The target is a CBS domain-containing protein, with the sequence: MHVRDIMITDVVSCSVAEPLQTAVGKMLDAGVGSVIVTREGNPTGIVTETDVLWEGYDTGRCFENISVEEAMSHPLVTIAPDRTVQSASRKMIDDGIKKLAVVDGLDLVGIITLTDLVSHEDDLLDQAHREEAQRLDWEL

The starting nanobody, numbered sequentially along its chain rather than by an antibody scheme: QVQLVESGGGLVRTGGSLRLSCAASGSSDRIRSTKWYRQAPGLQREWIATIAVEGEDLYASSVEGRFTGSRENEETVYLYLNNLEPEDTAVYYCEVSPYGSSRKYWGQGTQVTVSS

Co-folded model of the target and the binder:
Amino acid sequence: MHVRDIMITDVVSCSVAEPLQTAVGKMLDAGVGSVIVTREGNPTGIVTETDVLWEGYDTGRCFENISVEEAMSHPLVTIAPDRTVQSASRKMIDDGIKKLAVVDGLDLVGIITLTDLVSHEDDLLDQAHREEAQRLDWEL
Amino acid sequence: QVQLVESGGGLVRTGGSLRLSCAASGSSDRIRSTKWYRQAPGLQREWIATIAVEGEDLYASSVEGRFTGSRENEETVYLYLNNLEPEDTAVYYCEVSPYGSSRKYWGQGTQVTVSS
């Protein structure tokens, strides 16, 4: 099973030059917890809900006055679509992250999340899978 | 507990150069990036650079071409300030973003003063 088989292909993204308010608007409109950031079409970072919380907490600035380039998590951690699901899981564990951008050459082609891995594994596995998901949520 | 110490600030004439350093200690998490900010009196904090452990470093347009970051190791980052102008006068701060953590850490800042 490969990353391309379970990745989400309808990736929500914004440009590095845009205000954080645009990224937040996209999160709310699409119901997603993160937005991939591109520079001249190239994936360069990610804005997460936690990144947004930190900007509000630290600065008190309006989101329209904070650039996505300032606020994003960088560098972007990526994986190729032809890599195995096990490789994606390993990379998430090794880097302590829950989301990977799927990049084919220079093209952003998808996003894969720990939740997607856990949910897809649930088609093949039972209760131990659900316990892993609960532990990951609790760690936040 | 991560502690950050900025240093290398000082008084310099227009056209001069300085090297700032950011030293992080006490982190159990791997460092993802170090960001540089500056704040002049009465102004809002301005992001100026992101120096990544891997990948491309990023610079704000206001300093691109004049400021250059480098990483000595995971814990220590430099910012080379070249062709300084009076408008660059500010307190310079670093911020560390570890992998696997949403927690961000700030230093106390180092003053850079550029005289005409």
């Amino acid at each position: 099973m490969h990353v391309r088989d379970i990745m989400i292909t309808d990736v929500v993204s914004c440009s590095v030059a845009e205000p954080l308010q645009t990224a937040v608007g996209k999160m709310l409109d699409a119901g997603v917890g993160s937005v991939i950031v591109t520079r001249e079409g190239n994936p360069t970072g990610i804005v997460t809900e936690t990144d947004v919380l930190w900007e509000g907490y630290d600065t008190g600035r309006c989101f329209e006055n904070i650039s996505v380039e300032e606020a994003m998590s960088h560098p972007l951690v990526t994986i190729a679509p032809d890599r195995t699901v096990q490789s994606a899981s390993r990379k998430m564990i090794d880097d302590g992250i829950k989301k990977l951008a799927v990049v084919d050459g220079l093209d952003l082609v998808g996003i894969i999340t720990l939740t997607d891995l856990v949910s897809h594994e649930d088609d093949l596995l039972d209760q131990a899978h659900r316990e892993e998901a609960q532990r990951l949520d609790w760690e936040l | 507990q991560v502690q950050l110490v900025e240093s290398g600030g000082g008084l310099v004439r227009t056209g001069g150069s300085l090297r700032l350093s950011c030293a992080a200690s006490g982190s159990s998490d791997r460092i993802r990036s170090t960001k540089w900010y500056r704040q002049a009196p009465g102004l809002q904090r301005e992001w100026i650079a992101t120096i990544a452990v891997e990948g491309e470093d990023l610079y704000a347009s206001s300093v691109e071409g004049r400021f250059t970051g480098s990483r000595e190791n995971e814990e220590t980052v430099y910012l080379y300030l070249n062709n300084l102008e009076p408008e660059d006068t500010a307190v310079y701060y670093c911020e560390v973003s570890p992998y696997g953590s949403s927690r961000k850490y700030w230093g106390q800042g180092t003053q850079v003063t550029v005289s005409s």

All structures and binding effects here were computed rather than measured, and may be mistaken.

## Mutant 1: D29F, K104R

With D29F in CDR1 and K104R in CDR3, predicted binding was stronger than for the starting design. Lys104 had simply rested against the target's Trp54. Arg104 kept that contact, formed salt bridges with the target's Asp51 and Glu55, and hydrogen-bonded to its Ala71 backbone. Elsewhere, the binder's Ser33 and Gly100 gained hydrogen bonds to the target backbone at His74 and Asp95, respectively. Position 29 made no lasting contact with either side chain, so arginine's broad, charged tip was the likelier cause, though it was not tested alone. This mutant became the incumbent.

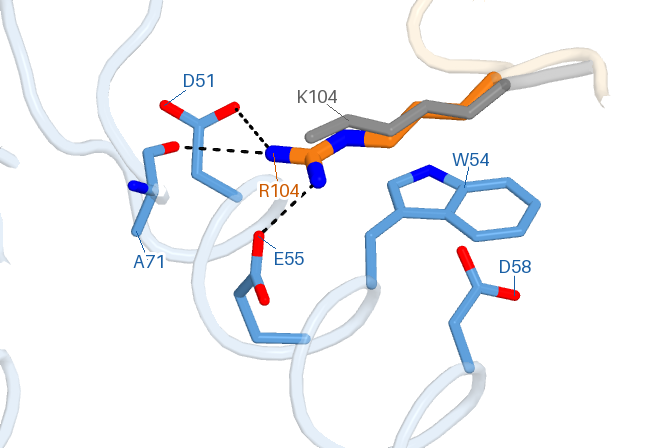
K104R beside the target's Asp51, Trp54, Glu55 and Ala71, with the old side chain gray, the new one orange and target residues blue. These views use one predicted model apiece and draw its polar contacts as dashes; the text follows the consensus of the predictions, so the two can differ.

## Mutant 2: K35H, S101N

Pairing K35H in CDR1 with S101N in CDR3 sharply decreased predicted affinity. Lys35 had donated hydrogen bonds to the target backbone at Glu70 and Met72, and the shorter histidine made no stable contact. Asn101 only grazed the target's Thr50, which hardly replaced what was lost. The missing lysine probably mattered most.

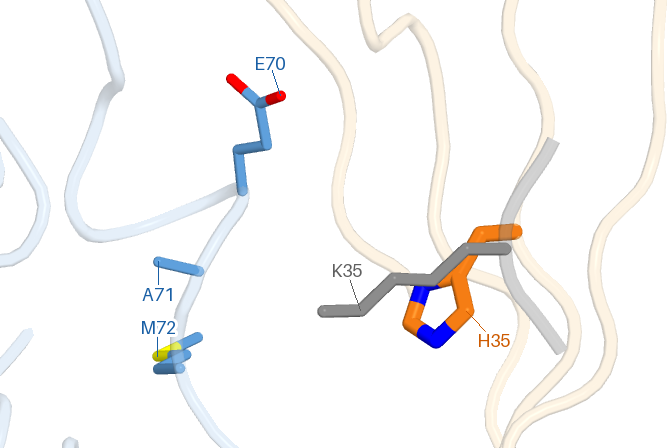
K35H near the target's Glu70, Ala71 and Met72.

## Mutant 3: L58F, S102P

The mutant carrying L58F in CDR2 and S102P in CDR3 was predicted to bind more tightly. Leu58 had lain against the target's Glu69 and His74, while the larger phenylalanine also covered Arg39, Thr44 and Met72. Pro102 preserved serine's backbone hydrogen bond to the target's Trp54, and the binder's Val53 and Glu54 settled against the target's Pro75. Broader packing plausibly helped, and both mutations passed into the new incumbent.

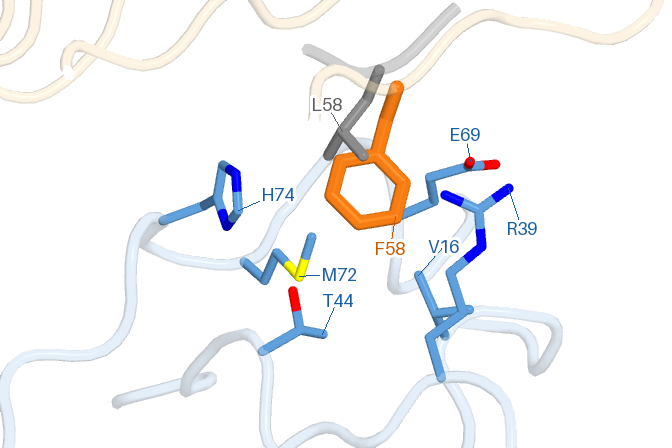
L58F among the target's Arg39, Thr44, Glu69, Met72 and His74.

## Mutant 4: E56D, D57N

Together, the CDR2 mutations E56D and D57N were predicted to be neutral. Although shorter than glutamate, Asp56 retained the salt bridge to the target's Arg39 and the backbone hydrogen bond to its His74. Position 57 only brushed Arg39, whether charged or not. The incumbent stayed.

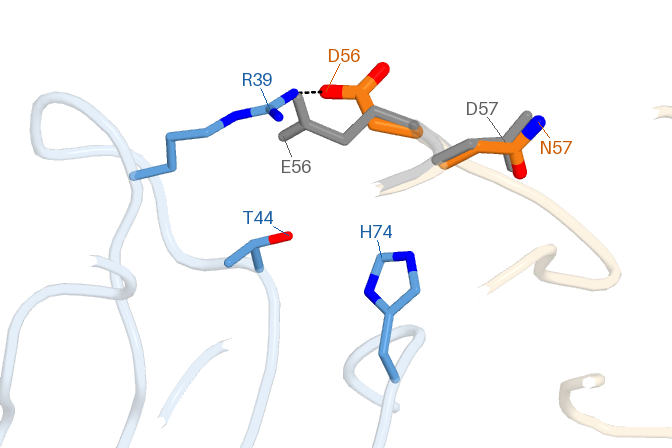
E56D and D57N near the target's Arg39, Thr44 and His74.

## Mutant 5: D57N, F58L

Combining D57N with the reversion F58L gave weaker predicted binding. Leu58 held only the target's His74 out of the patch that phenylalanine had covered, Asn57 lost touch with Arg39, and the binder's Val53 and Glu54 left the target's Pro75. Since D57N had just been tolerated in another pairing, reduced packing was the more likely explanation.

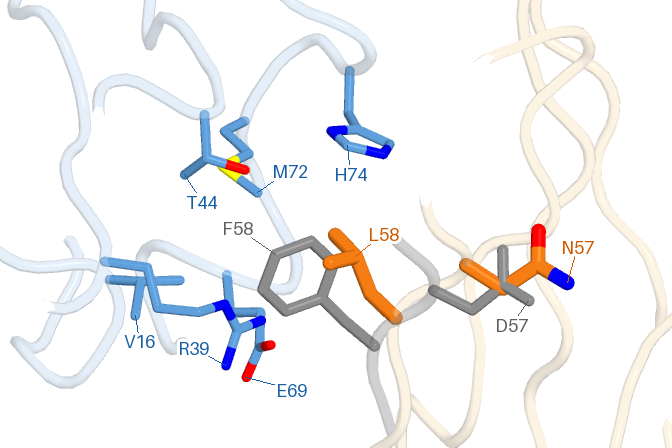
F58L and D57N with the target's Arg39, Thr44, Glu69, Met72 and His74.

## Mutant 6: K35W, E56W, F58H, E95Y

The mutant with K35W, E56W, F58H and E95Y was expected to be a far weaker binder. It could not be placed reliably on the target, so its contacts were unknown. Tryptophans replaced the backbone-binding Lys35 and the Glu56 that had paired with the target's Arg39, while histidine replaced the well-packed Phe58. Any benefit from removing the binder's Glu95, which sat near the like-charged target Asp58, was hidden.

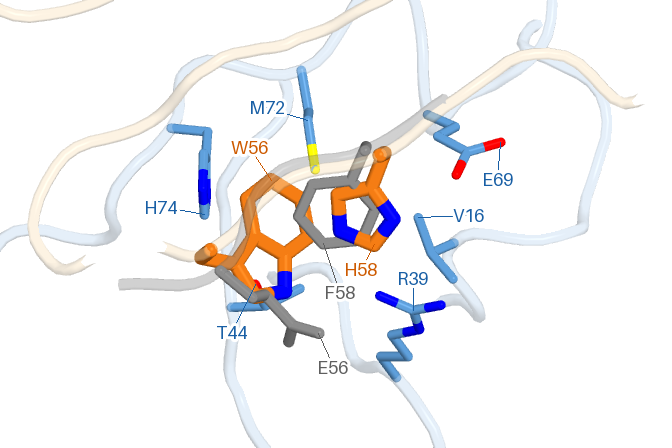
F58H and E56W laid onto the incumbent's pose, near the target's Arg39, Glu69, Met72 and His74.

## Mutant 7: F58L, Y99F

When F58L was joined by Y99F in CDR3, predicted affinity was essentially unchanged. Leu58 again covered less of the target, keeping Glu69 and His74. Phe99 lay against the target's Asp95 just as tyrosine had. The missing hydroxyl may have offset the smaller residue at 58, but the contacts did not show how. Neither mutation was adopted here.

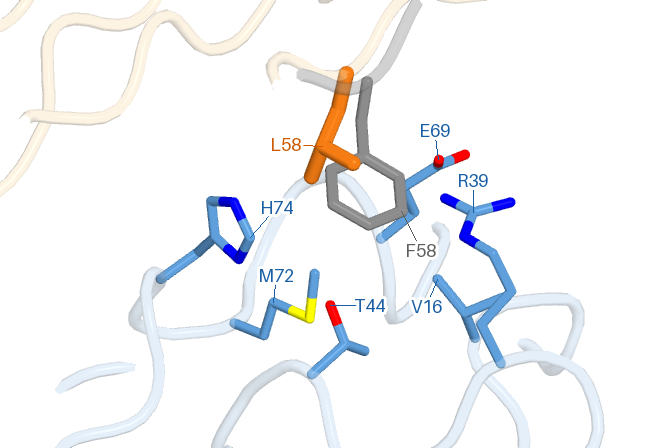
F58L facing the target's Arg39, Thr44, Glu69, Met72 and His74.

## Mutant 8: R30Y, S33N

In CDR1, R30Y with S33N was predicted to be strongly deleterious. Arg30 had formed a salt bridge with the target's Asp95, whereas uncharged tyrosine only skimmed Asp94. The binder's Arg32 also lost its hydrogen bond to the target's Pro75 backbone. Asn33 kept serine's bond to the target's His74 backbone, which pointed to the lost arginine as the main cost.

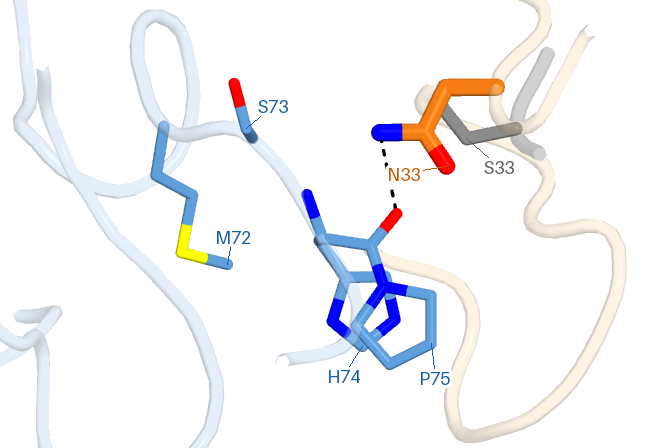
S33N beside the target's Met72, Ser73, His74 and Pro75.

## Mutant 9: R32F, K35S, Y99K, G100H

Predicted binding was much weaker with R32F, K35S, Y99K and G100H, and no trustworthy pose emerged. The mutations removed the side chains of Arg32 and Lys35, which had bonded to the target backbone at Pro75, Glu70 and Met72. They also altered both CDR3 residues lying against the target's Asp95, including a glycine whose close backbone approach may have left little room for a side chain. No single mutation could be blamed.

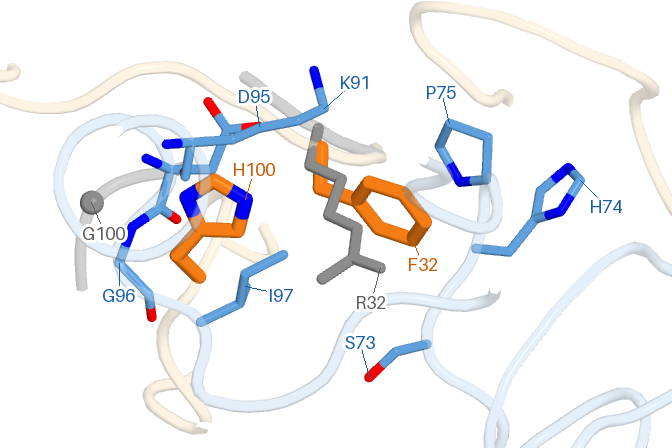
R32F and G100H laid onto the incumbent's pose, near the target's Ser73, His74, Pro75 and Asp95.

## Mutant 10: V53S, F58L, Y99F, P102S

Predicted affinity increased when V53S and Y99F were combined with the reversions F58L and P102S. The contacts did not explain this. Ser53 touched the target's Pro75 more lightly than valine had, Leu58 kept only His74, and positions 99 and 102 retained their contacts with Asp95 and Trp54. As F58L with Y99F had been neutral, the gain presumably involved one or both serines. This mutant became the incumbent, showing that the broad footprint of Phe58 was dispensable.

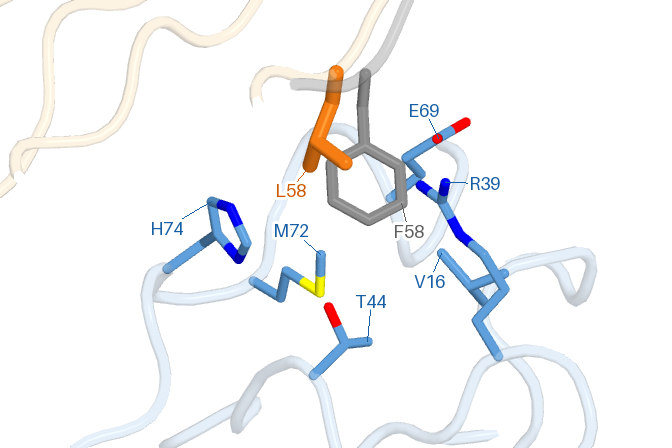
F58L alongside the target's Arg39, Thr44, Glu69, Met72 and His74.

## Mutant 11: T50K, L58D

With T50K and L58D in CDR2, the nanobody was predicted to bind far more weakly. The binder's Thr50 had lightly touched the target's His74, and Leu58 had rested against it. The mutant had no dependable pose, but burying new charges there could have been costly, particularly an aspartate near the target's Glu69.

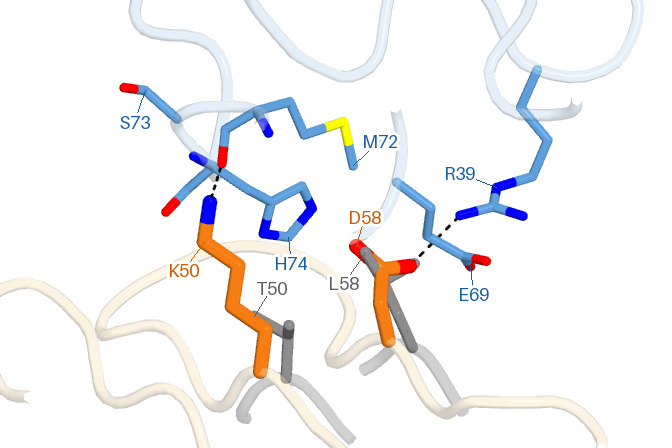
L58D and T50K near the target's Arg39, Glu69, Met72 and His74.

## Mutant 12: S33H, T50S

The pair S33H and T50S decreased predicted affinity. His33 leaned on the target's Ser73 and His74 but gave up serine's hydrogen bond to the His74 backbone. The binder's Ser50 remained peripheral, like the threonine before it. Added contacts, including Leu58 against the target's Met72, did not compensate, suggesting that the hydrogen bond was worth more than extra bulk.

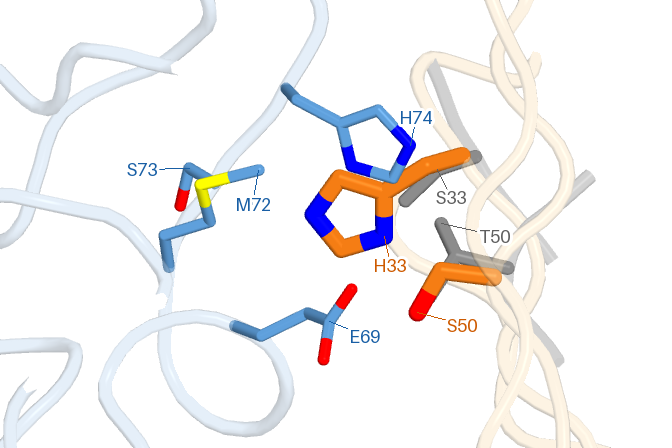
S33H and T50S beside the target's Glu69, Met72, Ser73 and His74.

## Mutant 13: E54D, F99Y

E54D in CDR2 and the reversion F99Y produced what was expected to be a weaker binder. Glu54 had lain against the target's Pro75, which the shorter aspartate scarcely reached. Tyr99 met the target's Asp95 as phenylalanine had. The result fitted a preference for phenylalanine at 99, but the shortening at 54 could equally have accounted for it.

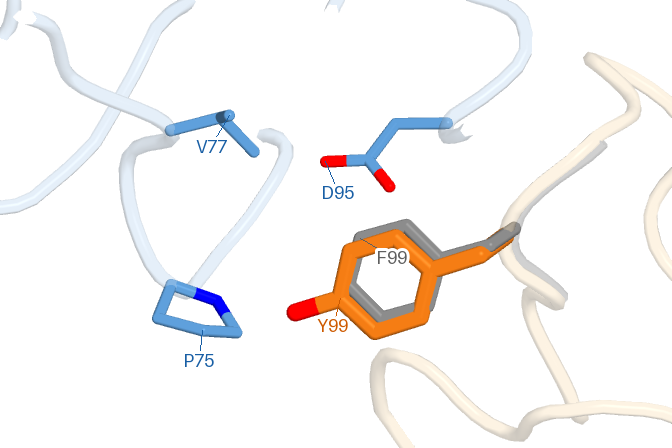
F99Y near the target's Pro75, Val77 and Asp95.

## Mutant 14: S33L, S53N, R103Q, R104S

Taken together, S33L, S53N, R103Q and R104S were predicted to be severely deleterious, and the binding mode became uncertain. Serine at 104 was too short and lacked the charge to replace arginine's salt bridges with the target's Asp51 and Glu55, and leucine at 33 had no hydroxyl to offer the His74 backbone. These losses probably outweighed the changes at 53 and 103, whose contacts had been marginal.

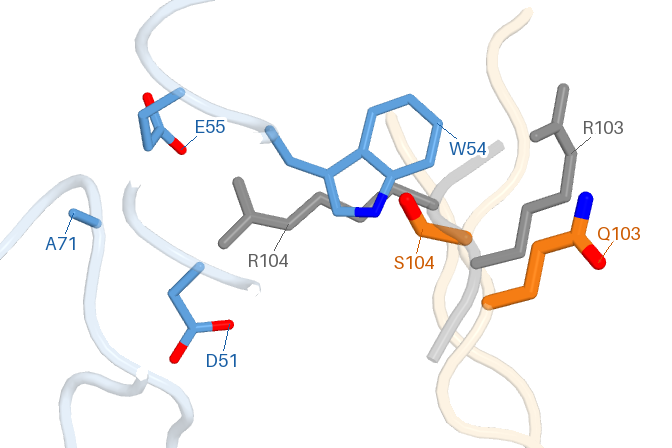
R104S and R103Q with the target's Asp51, Trp54, Glu55 and Ala71.

## Mutant 15: R32V, L58S

Introducing R32V and L58S left predicted binding far weaker, with no well-defined complex. A valine side chain could not replace Arg32's hydrogen bond to the target's Pro75 backbone, and serine offered little of leucine's nonpolar surface to His74. Either loss, or both, could have loosened the grip on this target loop.

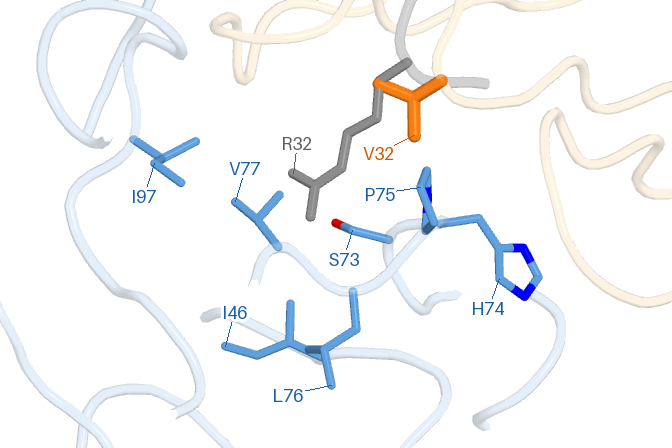
R32V beside the target's Ser73, His74, Pro75 and Leu76.

## Mutant 16: S53A, R103Y

The S53A and R103Y mutant was predicted to bind more weakly. Tyr103 made fuller contact with the target's Trp54 than arginine had, but Ala53 lost serine's light touch on Pro75. The binder's Glu54 also left Pro75, and Ser33 lost its bond to the target's His74 backbone. Extra aromatic packing apparently did not repay these losses.

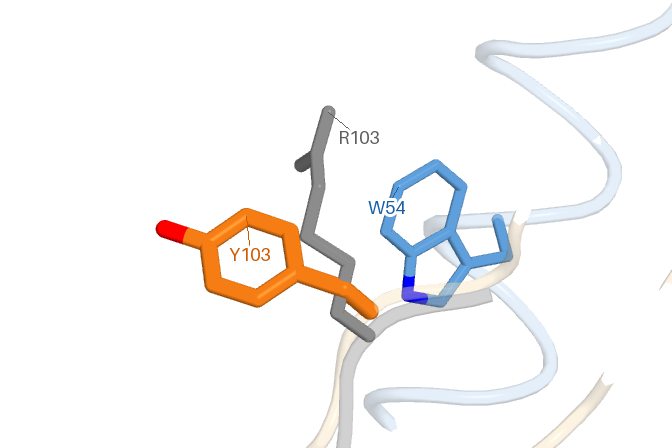
R103Y next to the target's Trp54.

## Mutant 17: G100D, R104Y

With G100D and R104Y in CDR3, predicted affinity fell steeply. Tyr104 still lay against the target's Trp54 and hydrogen-bonded to Asp51, but the salt bridges and the bond to Ala71 were gone. Asp100 lost glycine's backbone bond to the target's Asp95 and brought a negative charge near Asp94. The binder's Arg30, Arg32 and Ser33 all lost polar contacts too, suggesting that the disturbance had spread to CDR1.

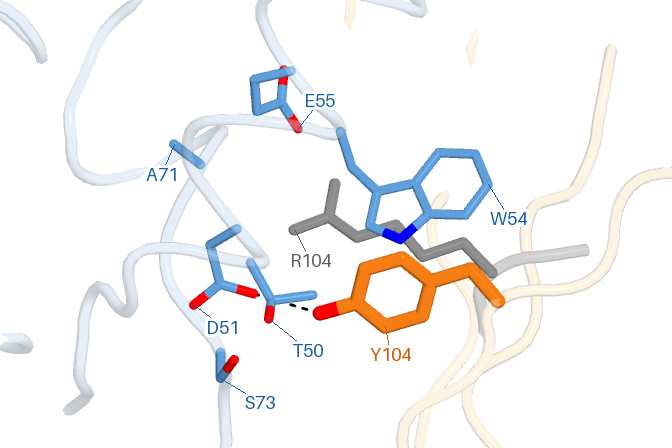
R104Y among the target's Asp51, Trp54, Glu55 and Ala71.

## The resulting design and what the target wants

Mutant 10 was the best design overall. It differed from the start by D29F, V53S, Y99F and K104R, and was predicted to bind far more tightly, with a confidently modelled interface.

Its sequence: QVQLVESGGGLVRTGGSLRLSCAASGSSFRIRSTKWYRQAPGLQREWIATIASEGEDLYASSVEGRFTGSRENEETVYLYLNNLEPEDTAVYYCEVSPFGSSRRYWGQGTQVTVSS

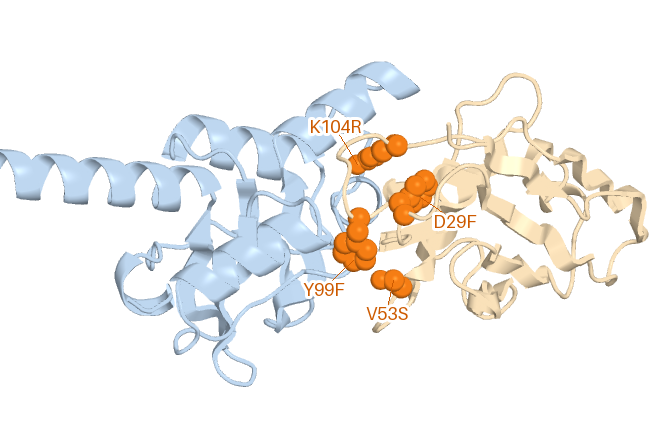
The final complex, with the target pale blue, the binder pale orange and side chains that differ from the start as orange spheres.

The predictions favored positive side chains facing the target's acidic helices: Arg104 for Asp51, Glu55 and the neighboring Trp54, and Arg30 for Asp95. They also favored hydrogen-bond donors along the target backbone from Glu70 to Pro75, with long ones at binder positions 32 and 35 (arginine and lysine) and a small serine at 33. Because mutations always came in groups, these individual assignments remained inferences.

Around that core, the favored binder had glycine at 100 and phenylalanine at 99 against the target's Asp95, leucine or phenylalanine at 58 against His74, and Ser53 and Glu54 beside Pro75. Position 56 tolerated either acidic residue. The framework's Tyr37, Trp47 and Trp106, which met the target's Glu69, Glu70 and Asp58, were never varied, and the binder's Glu95 near that Asp58 remained an open question.

The predictions argued against polar or charged residues at binder position 58, new acids near the target's acidic patches, and above all trading a salt bridge or a backbone hydrogen bond for aromatic bulk.